The target is a DUF488 family protein from the Terrabacteria group.

Target sequence: MSILLRRIYDENKTLGGHRVLIDRVWPRGISKEDAELDEWLKEIAPSPDLRKWFNHDPAKFNTFKEAYRKEIKANSEAQSKIQELKAVAADKRLILLFGAKDKEHNHAVVLKEIIEDK

Starting nanobody binder, numbered sequentially along the chain: EVQLVESGGGVVQPGRSLRLSCAASGFTLSYYAMHWVRQAPGKGLEWIGNIRLSGRARYNPSLKSLVTISRDDSTNTLYLQMNSLRAEDTAIYYCARGVFYLGRLRYFYYWGKGTLVTVSS

Computed backbone of the complex, before any changes:
């Protein structure tokens, strides 16, 4: 599988592939033209309550990961979408775009693990 | 619940124009790249083009001057305008949500039943 994580605010040049935004809220200051998205997958993002509780705190990341995996497991639409993303990643570069500043402790890291069956 | 319904096909004379429609339900059309593909009798699928979230379209280079893809977000409807139709444009035309990989039929996870266009005098 070819899955890349990109912070949408840090792109000077868009990277080619199947480009999927996985944030619930549209990134401020990014036009749809500049984002060059193939999908905006709002519903796969962590719930508003989980995101608020996590608040980008690295110390909470392991607990956040377990909770987010639980949210996805409980959501049949999210499960169906994960299967679609696995199929895309098998054939071409899948790019998961996110807004979070911490590139190591965010939901994109968790989602990549889920798609990769890790 | 995701549905795509193509319409607007029929018999047309060579040289004429035709606009096909694709009504989407069960999802917001503008959150996904959408595609038009066609299948001529006895042939494989041919990618016509797509329209991305921005509304910017991309086309198969061989069809670029003959087709225009557009979208009406208020009616959740995708369009294909075809001009200067020829007998070789006779095909079933499909709209699809998914991923098209050039040279391969892949991952049109949702697509309609198609609409037949016959170009004949």
């Amino acid at each position: 599988m070819s899955i890349l994580l990109r912070r949408i605010y840090d792109e000077n040049k868009t990277l080619g592939g199947h480009r999927v935004l996985i944030d619930r809220v549209w990134p401020r200051g990014i036009s749809k033209e500049d984002a060059e998205l193939d999908e905006w997958l709002k519903e796969i993002a962590p719930s508003p309550d989980l995101r608020k509780w996590f608040n980008h705190d690295p110390a909470k990341f392991n607990t956040f990961k377990e909770a987010y995996r639980k949210e996805i497991k409980a959501n049949s639409e999210a499960q169906s979408k994960i299967q679609e993303l696995k199929a895309v990643a098998a054939d071409k570069r899948l790019i998961l775009l996110f807004g979070a500043k911490d590139k190591e402790h965010n939901h994109a890291v968790v989602l990549k693990e889920i798609i990769e069956d890790k | 619940e995701v549905q795509l319904v193509e319409s607007g096909g029929g018999v047309v004379q060579p040289g004429r124009s035709l606009r096909l429609s694709c009504a989407a339900s069960g999802f917001t059309l503008s959150y996904y790249a959408m595609h038009w593909v066609r299948q001529a009798p006895g042939k494989g699928l041919e990618w016509i083009g797509n329209i991305r979230l921005s509304g910017r379209a991309r086309y198969n280079p061989s069809l670029k001057s003959l087709v225009t893809i557009s979208r009406d977000d208020s009616t959740n409807t995708l369009y294909l305008q075809m001009n200067s139709l020829r007998a070789e444009d006779t095909a079933i035309y499909y709209c699809a949500r998914g991923v098209f990989y050039l040279g391969r039929l892949r991952y049109f996870y949702y697509w309609g039943k198609g609409t037949l266009v016959t170009v004949s005098s």

Every structure and outcome described here comes from computational prediction, and none has been measured.

## Step 1: Y31->R + R97->Q

The binder mutations Y31->R + R97->Q are predicted to weaken binding greatly. In the starting design, Y31 in CDR1 lies against target W40 and K42, and its backbone hydrogen bonds to that of W40. R97 in CDR3 sits near another positive residue, target K81.

The variant cannot be placed reliably on the target, so its contacts are unknown. An arginine at position 31 may be repelled by K42, but the effects of the two mutations cannot be separated. The starting design remains the best design so far.

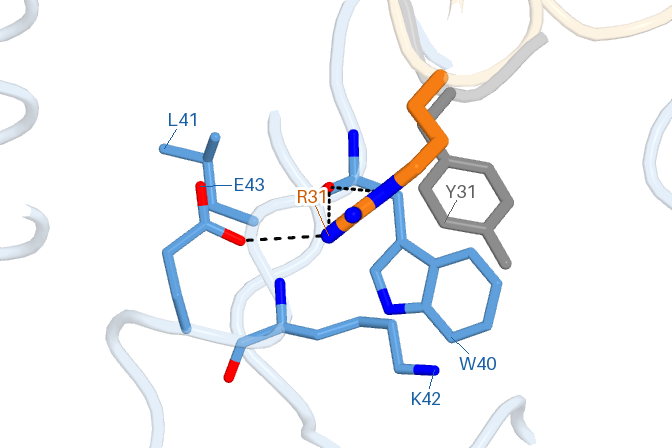
Binder Y31->R beside target W40, L41, K42 and E43, with the old side chain in gray, the new one in orange and the target's residues in blue. In every panel, a dashed line is a polar contact in that particular model; the text follows the consensus of the predictions, so the two can differ.

## Step 2: Y107->F

With Y107->F in CDR3, the modelled interaction stays about as strong as before. The tyrosine rests on target A87 and D91 and hydrogen bonds to both, reaching A87 through its backbone. Phenylalanine gives up those bonds but keeps the packing and adds target V88. The extra nonpolar contact may make up for the missing hydroxyl. The mutation is not kept.

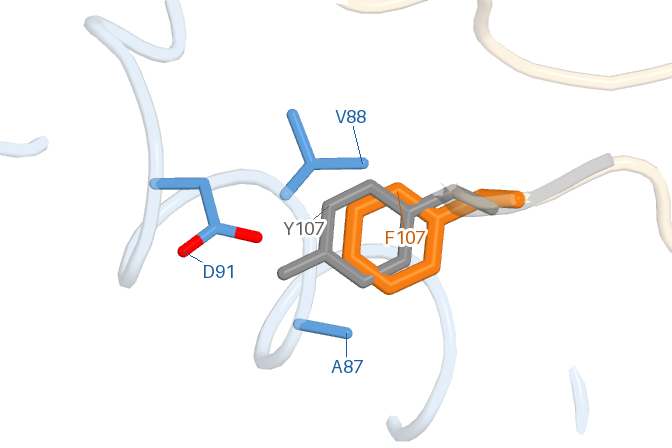
Binder Y107->F with target A87, V88 and D91.

## Step 3: Y31->E + Y101->D

The pair Y31->E + Y101->D underperforms the starting design in silico. Both tyrosines touch target lysines: Y31 meets K42 as well as W40, and Y101 in CDR3 meets K92. Acidic replacements could in principle form salt bridges there, yet the prediction settles on no dependable binding mode. Losing the broad surface of one or both rings may cost more than the charges return. Neither mutation is retained.

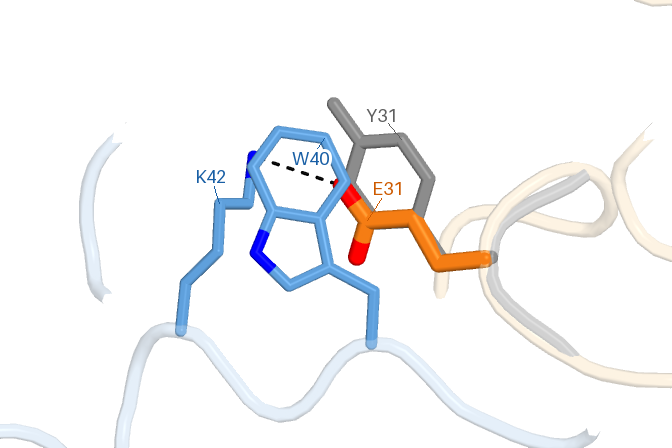
Binder Y31->E next to target W40 and K42.

## Step 4: F100->Y

F100->Y is expected to reduce affinity. This CDR3 phenylalanine only grazes target K92, and tyrosine adds just a hydroxyl, but the variant's position on the target becomes uncertain. Such a light original contact does not explain the result. The binder keeps F100.

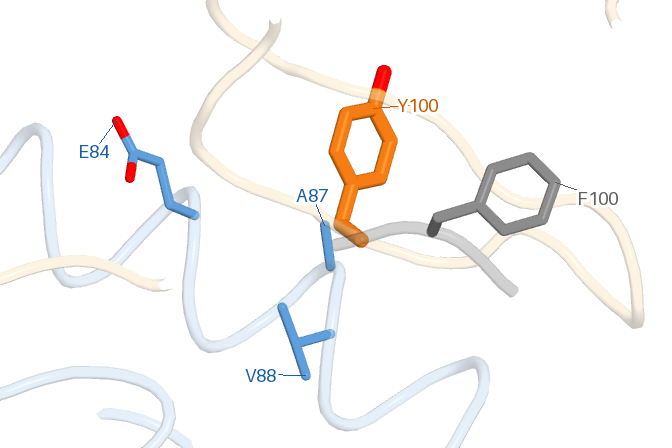
Binder F100->Y, with the variant laid onto the earlier design's pose, near target E84, A87 and V88.

## Step 5: Y31->F

Predicted binding is essentially unchanged by Y31->F. Like tyrosine, phenylalanine lies against target W40 and K42 and makes the backbone hydrogen bond with W40. The hydroxyl therefore appears dispensable as long as the ring is there. With nothing gained, Y31 stays.

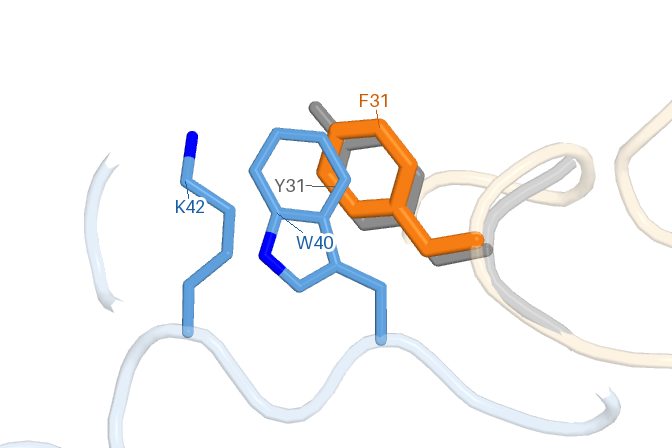
Binder Y31->F alongside target W40 and K42.

## Step 6: Y31->H + R52->I

Combining Y31->H + R52->I is computed to be highly unfavorable. R52 in CDR2 forms a salt bridge with target D38, touches target E36 and hydrogen bonds to its backbone, although it also lies near the positive target R19.

Isoleucine's side chain can make neither polar interaction, and histidine offers target W40 and K42 a smaller ring. Removing a positive charge from an acidic patch is a plausible cause, but the mutations come together and the variant yields no trustworthy complex to inspect. Both are dropped.

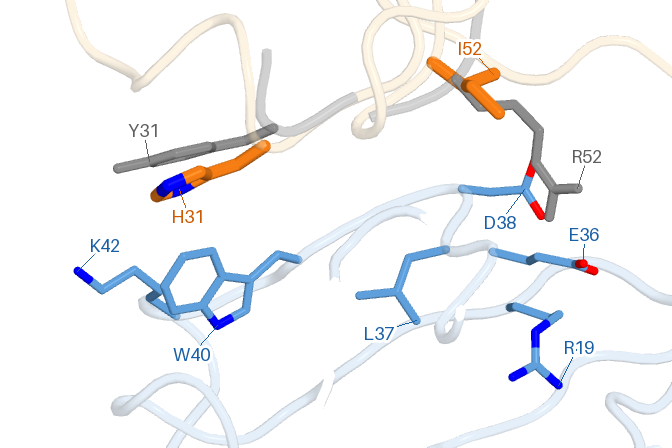
Binder Y31->H + R52->I among target R19, E36, L37, D38, W40 and K42.

## Step 7: R56->E + R104->L

The modelled interaction gets weaker with R56->E + R104->L. In the starting design, R56 in CDR2 forms a salt bridge with target E33, while R104 in CDR3 has no consistent partner. Where the variant sits is unclear. Reversing the charge at position 56 would set one acid against another, which may account for the loss, though a contribution from position 104 cannot be excluded. Both arginines stay.

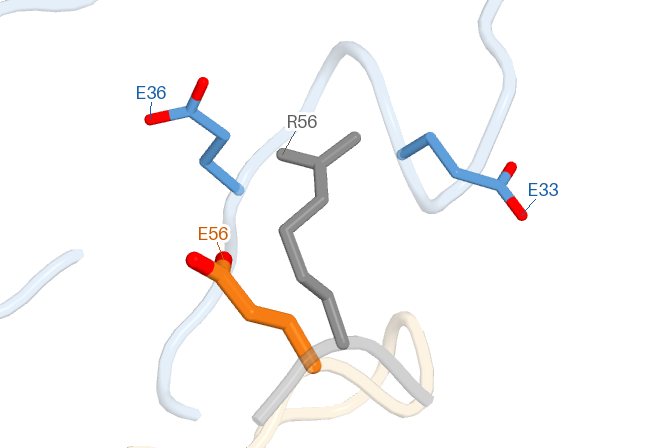
Binder R56->E near target E33 and E36.

## Step 8: V99->S + Y107->I

Two CDR3 mutations, V99->S + Y107->I, are together predicted to weaken binding. V99 nestles against target H18 and V88, and Y107 covers nearby target A87 and D91. Serine is smaller and more polar than valine, and isoleucine lacks both the flat ring and the hydroxyl of tyrosine. Either could loosen the fit against this target helix, but the new complex is too uncertain to show how. The starting design is still the best design so far.

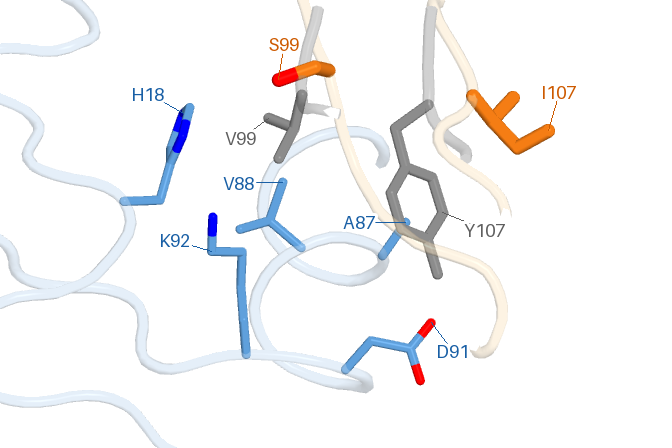
Binder V99->S + Y107->I with target H18, A87, V88, D91 and K92.

## Step 9: R52->L + L53->W

In CDR2, R52->L + L53->W underperforms by a wide margin in silico. Leucine cannot reproduce the arginine's salt bridge to target D38 or its hydrogen bond to the target E36 backbone. Binder L53 fits along target L37, D38 and E39, where tryptophan may be too bulky. Both explanations are inferences, since no reliable arrangement emerges for the variant. The pair is set aside.

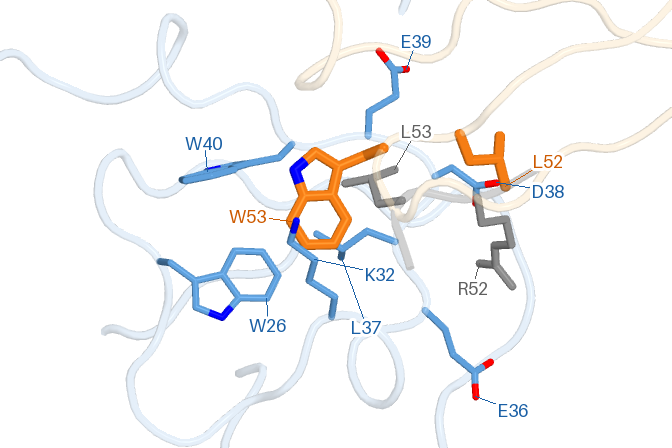
Binder R52->L + L53->W among target W26, K32, E36, L37, D38, E39 and W40.

## Step 10: Y31->A + R97->L

Y31->A + R97->L is expected to reduce affinity sharply. Alanine removes the ring that lies on target W40 and K42, leucine removes the positive charge near target K81, and the binder no longer has a well-defined placement. As in step 1, any relief of repulsion at position 97 fails to rescue a design without a ring at 31. R97 could also have a structural role of its own, which these pairs cannot reveal. Neither mutation goes forward.

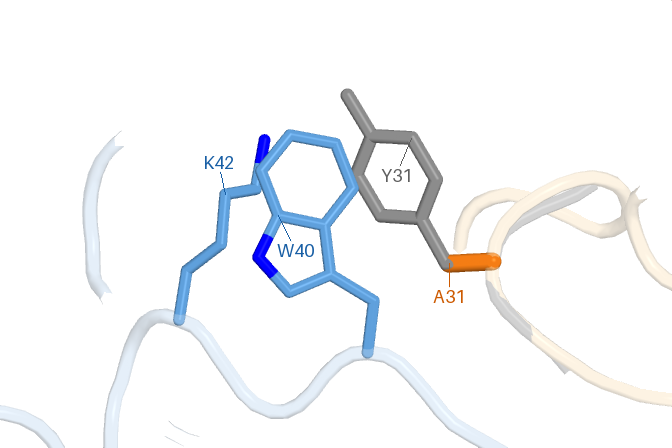
Binder Y31->A beside target W40 and K42.

## Step 11: Y101->S

With Y101->S, the modelled interaction gets stronger. The CDR3 tyrosine leans on target K92, whereas serine hydrogen bonds to the neighboring D91. A small hydroxyl side chain seems to suit this spot at the end of the target helix better than a large ring. That reading also fits step 3, where aspartate would have brought a negative charge toward D91, although it was not tested alone. The S101 variant becomes the best design so far.

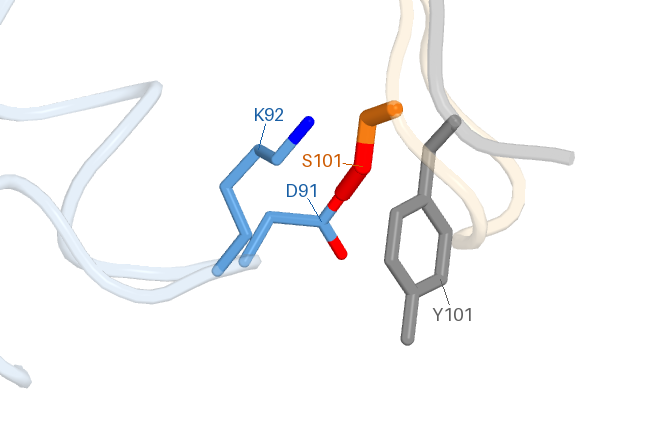
Binder Y101->S with target D91 and K92.

## Step 12: L102->K

Added to the S101 design, L102->K is computed to be roughly neutral. The CDR3 leucine has no lasting contact with the target, and lysine only brushes target D91. The opposite charges form no salt bridge in the model, so placing a lysine near this acid is apparently not enough. The mutation is left out.

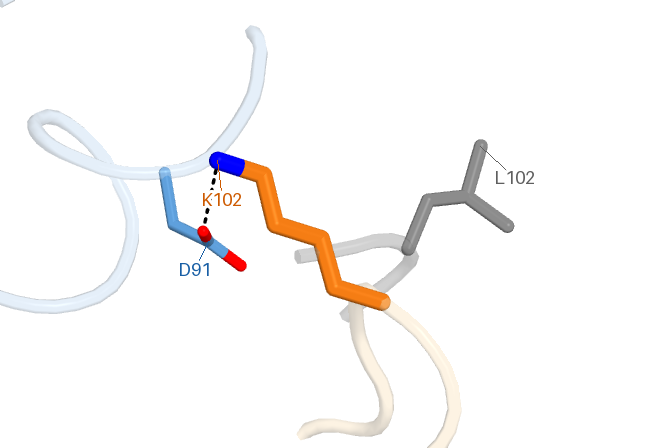
Binder L102->K near target D91.

## Step 13: V99->K

The single mutation V99->K is predicted to weaken binding. Valine's packing against target H18 and V88 gives way to a glancing contact with V88. Elsewhere, binder R52 loses its packing on target E36, and binder Y107 loses its packing on target A87.

New contacts do appear: binder R97 forms a salt bridge with target E84, binder Y110 hydrogen bonds to the same residue, and binder Y109 reaches A87. They do not make up the difference, which suggests that position 99 needs a compact nonpolar side chain, consistent with step 8. V99 is retained.

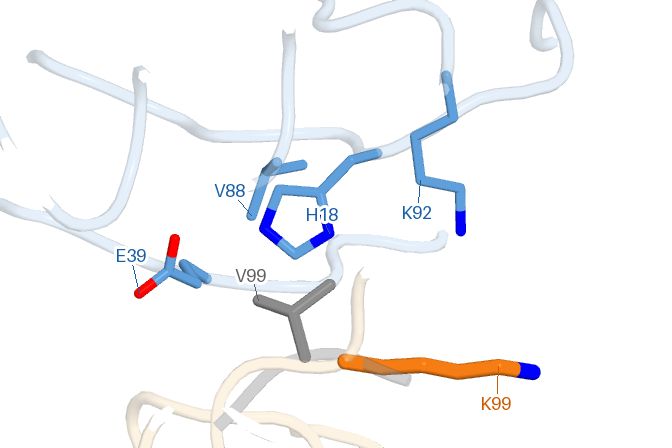
Binder V99->K among target H18, E39, V88 and K92.

## Step 14: Y107->F

Y107->F, now made in the S101 design, leaves expected affinity about where it was. In this background the tyrosine only rests on target A87, without the hydrogen bonds it has in the starting design. Phenylalanine touches both A87 and target D91. The two rings again look interchangeable when nothing else changes, and the best design so far keeps its tyrosine.

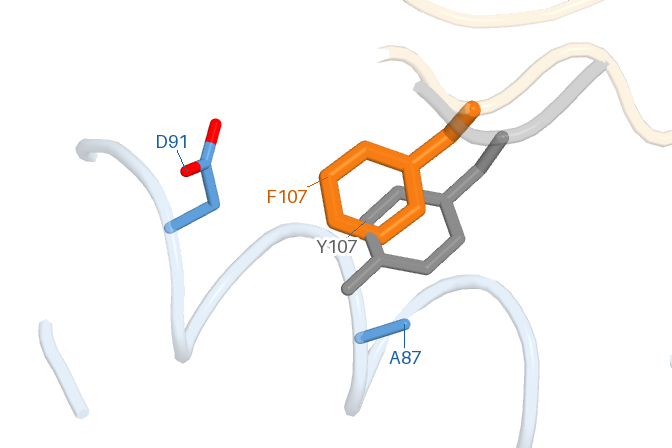
Binder Y107->F next to target A87 and D91.

## Step 15: Y31->H + R52->K

The variant carrying Y31->H + R52->K performs on a par with the best design so far in silico. Histidine preserves the backbone hydrogen bond and packing with target W40, though it loses target K42. R52, which in this background pairs with target E36, gives way to a lysine that forms a salt bridge with target D38.

Step 6 combines the same histidine with isoleucine at position 52 and fares far worse. The contrast points to the value of a positive charge there, with the caveat that the backgrounds also differ at position 101. The pair is not adopted.

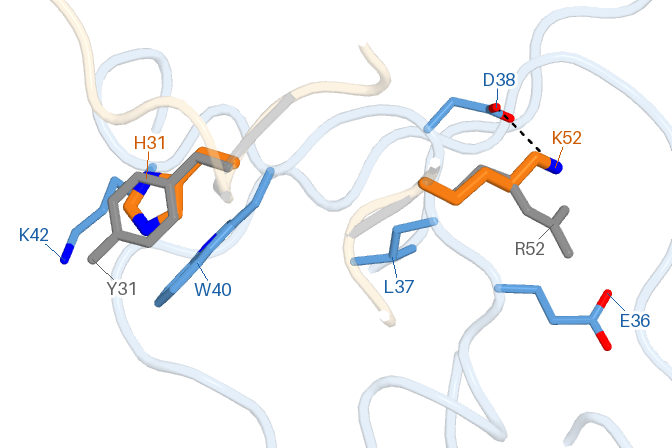
Binder Y31->H + R52->K with target E36, L37, D38, W40 and K42.

## Step 16: L102->E + Y107->F

Together, L102->E + Y107->F are expected to enhance affinity. F107 lies across target A87, V88 and D91, where tyrosine reaches only A87. E102 replaces a leucine that has no regular partner and brings a negative charge close to D91, which would ordinarily be a liability.

Y107->F alone is neutral in this background, so the gain seems to require E102, either by itself or in combination. The glutamate's own contact does not explain why. Both mutations join S101 in the best design so far.

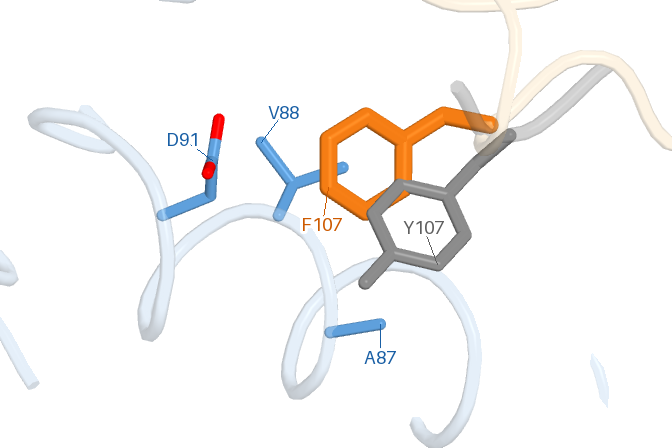
Binder Y107->F alongside target A87, V88 and D91.

## Step 17: L29->F

L29->F in CDR1 outperforms the best design so far in silico. Neither side chain makes sustained contact with the target, and the differences appear in CDR2. Binder R52 moves its hydrogen bond from the backbone of target E36 to that of target G17, gains packing on target L37 and D38, and no longer sits close to the positive target R19. Binder L53 loses contact with target W40.

The larger residue may alter packing within the nanobody and so adjust how its loops meet the target, though that mechanism is an inference. F29 is carried forward.

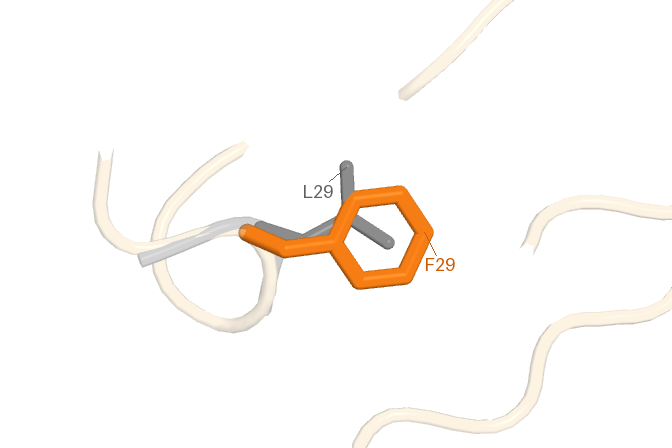
Binder L29->F, with no target residue close enough to be drawn.

## Step 18: Y31->L + F100->L

The modelled interaction gets much weaker with Y31->L + F100->L. Locally, little changes: L31 keeps the backbone hydrogen bond to target W40 and still touches W40 and K42, while L100 keeps the backbone hydrogen bond that F100 now makes to target K92.

The losses are in CDR2. Binder R52 gives up its hydrogen bond to target G17 and its packing on target D38, and binder L53 loses its backbone hydrogen bond with target L37. One or both rings may help hold the binder in the orientation these contacts require. Both mutations are discarded.

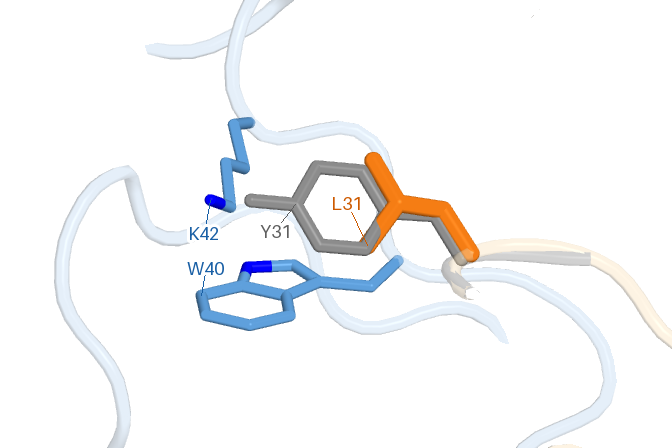
Binder Y31->L beside target W40 and K42.

## The resulting design

The best design overall is the one from step 17, carrying L29->F + Y101->S + L102->E + Y107->F. It is predicted to bind far more strongly than the starting design, and its interface is modelled with confidence.

Final binder sequence: EVQLVESGGGVVQPGRSLRLSCAASGFTFSYYAMHWVRQAPGKGLEWIGNIRLSGRARYNPSLKSLVTISRDDSTNTLYLQMNSLRAEDTAIYYCARGVFSEGRLRFFYYWGKGTLVTVSS

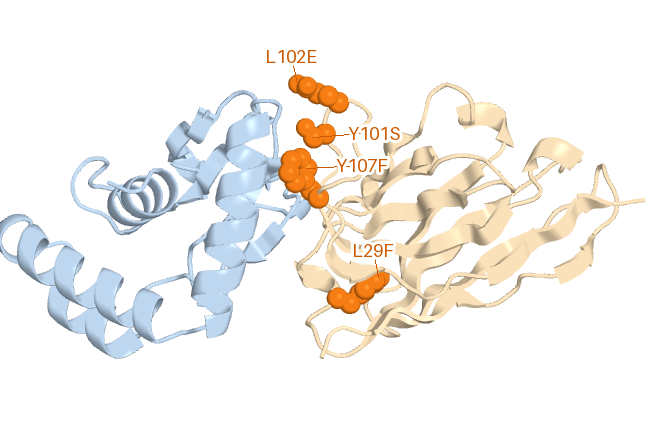
The whole final complex, with the target in pale blue, the binder in pale orange and the side chains that differ from the start as orange spheres.

## What this target wants from a binder

The predictions favor a binder that pairs its backbone with the target segment from L37 to W40. Binder Y31, A33 and L53 hydrogen bond in this way to target W40, D38 and L37, respectively. Position 31 appears to prefer a ring: phenylalanine is tolerated, as is histidine alongside K52. Every nonaromatic replacement underperforms in silico, though each comes with a second mutation. Behind the interface, phenylalanine is favored over leucine at binder position 29.

In CDR2, the models favor positive side chains facing the target's acidic patch. Binder R52 and R58 pair with target D38, and binder R56 with target E36, while framework D73 adds a salt bridge to target K32. Lysine appears acceptable at position 52.

In CDR3, the favored arrangement has a compact nonpolar V99 against target H18 and V88, phenylalanine at 100, and an aromatic ring at 107 over target A87 and V88. Target D91 takes a hydrogen bond from the binder's small S101 and salt bridges from its R104 and R106. Binder E102 is favored together with F107, for reasons that remain unclear.

The predictions argue directly against lysine at binder position 99 and tyrosine at 100. On the less certain evidence of paired mutations, they also discourage removing the ring at 31 or 107, placing a hydrophobic residue at 52, crowding 53 with tryptophan and reversing the charge at 56.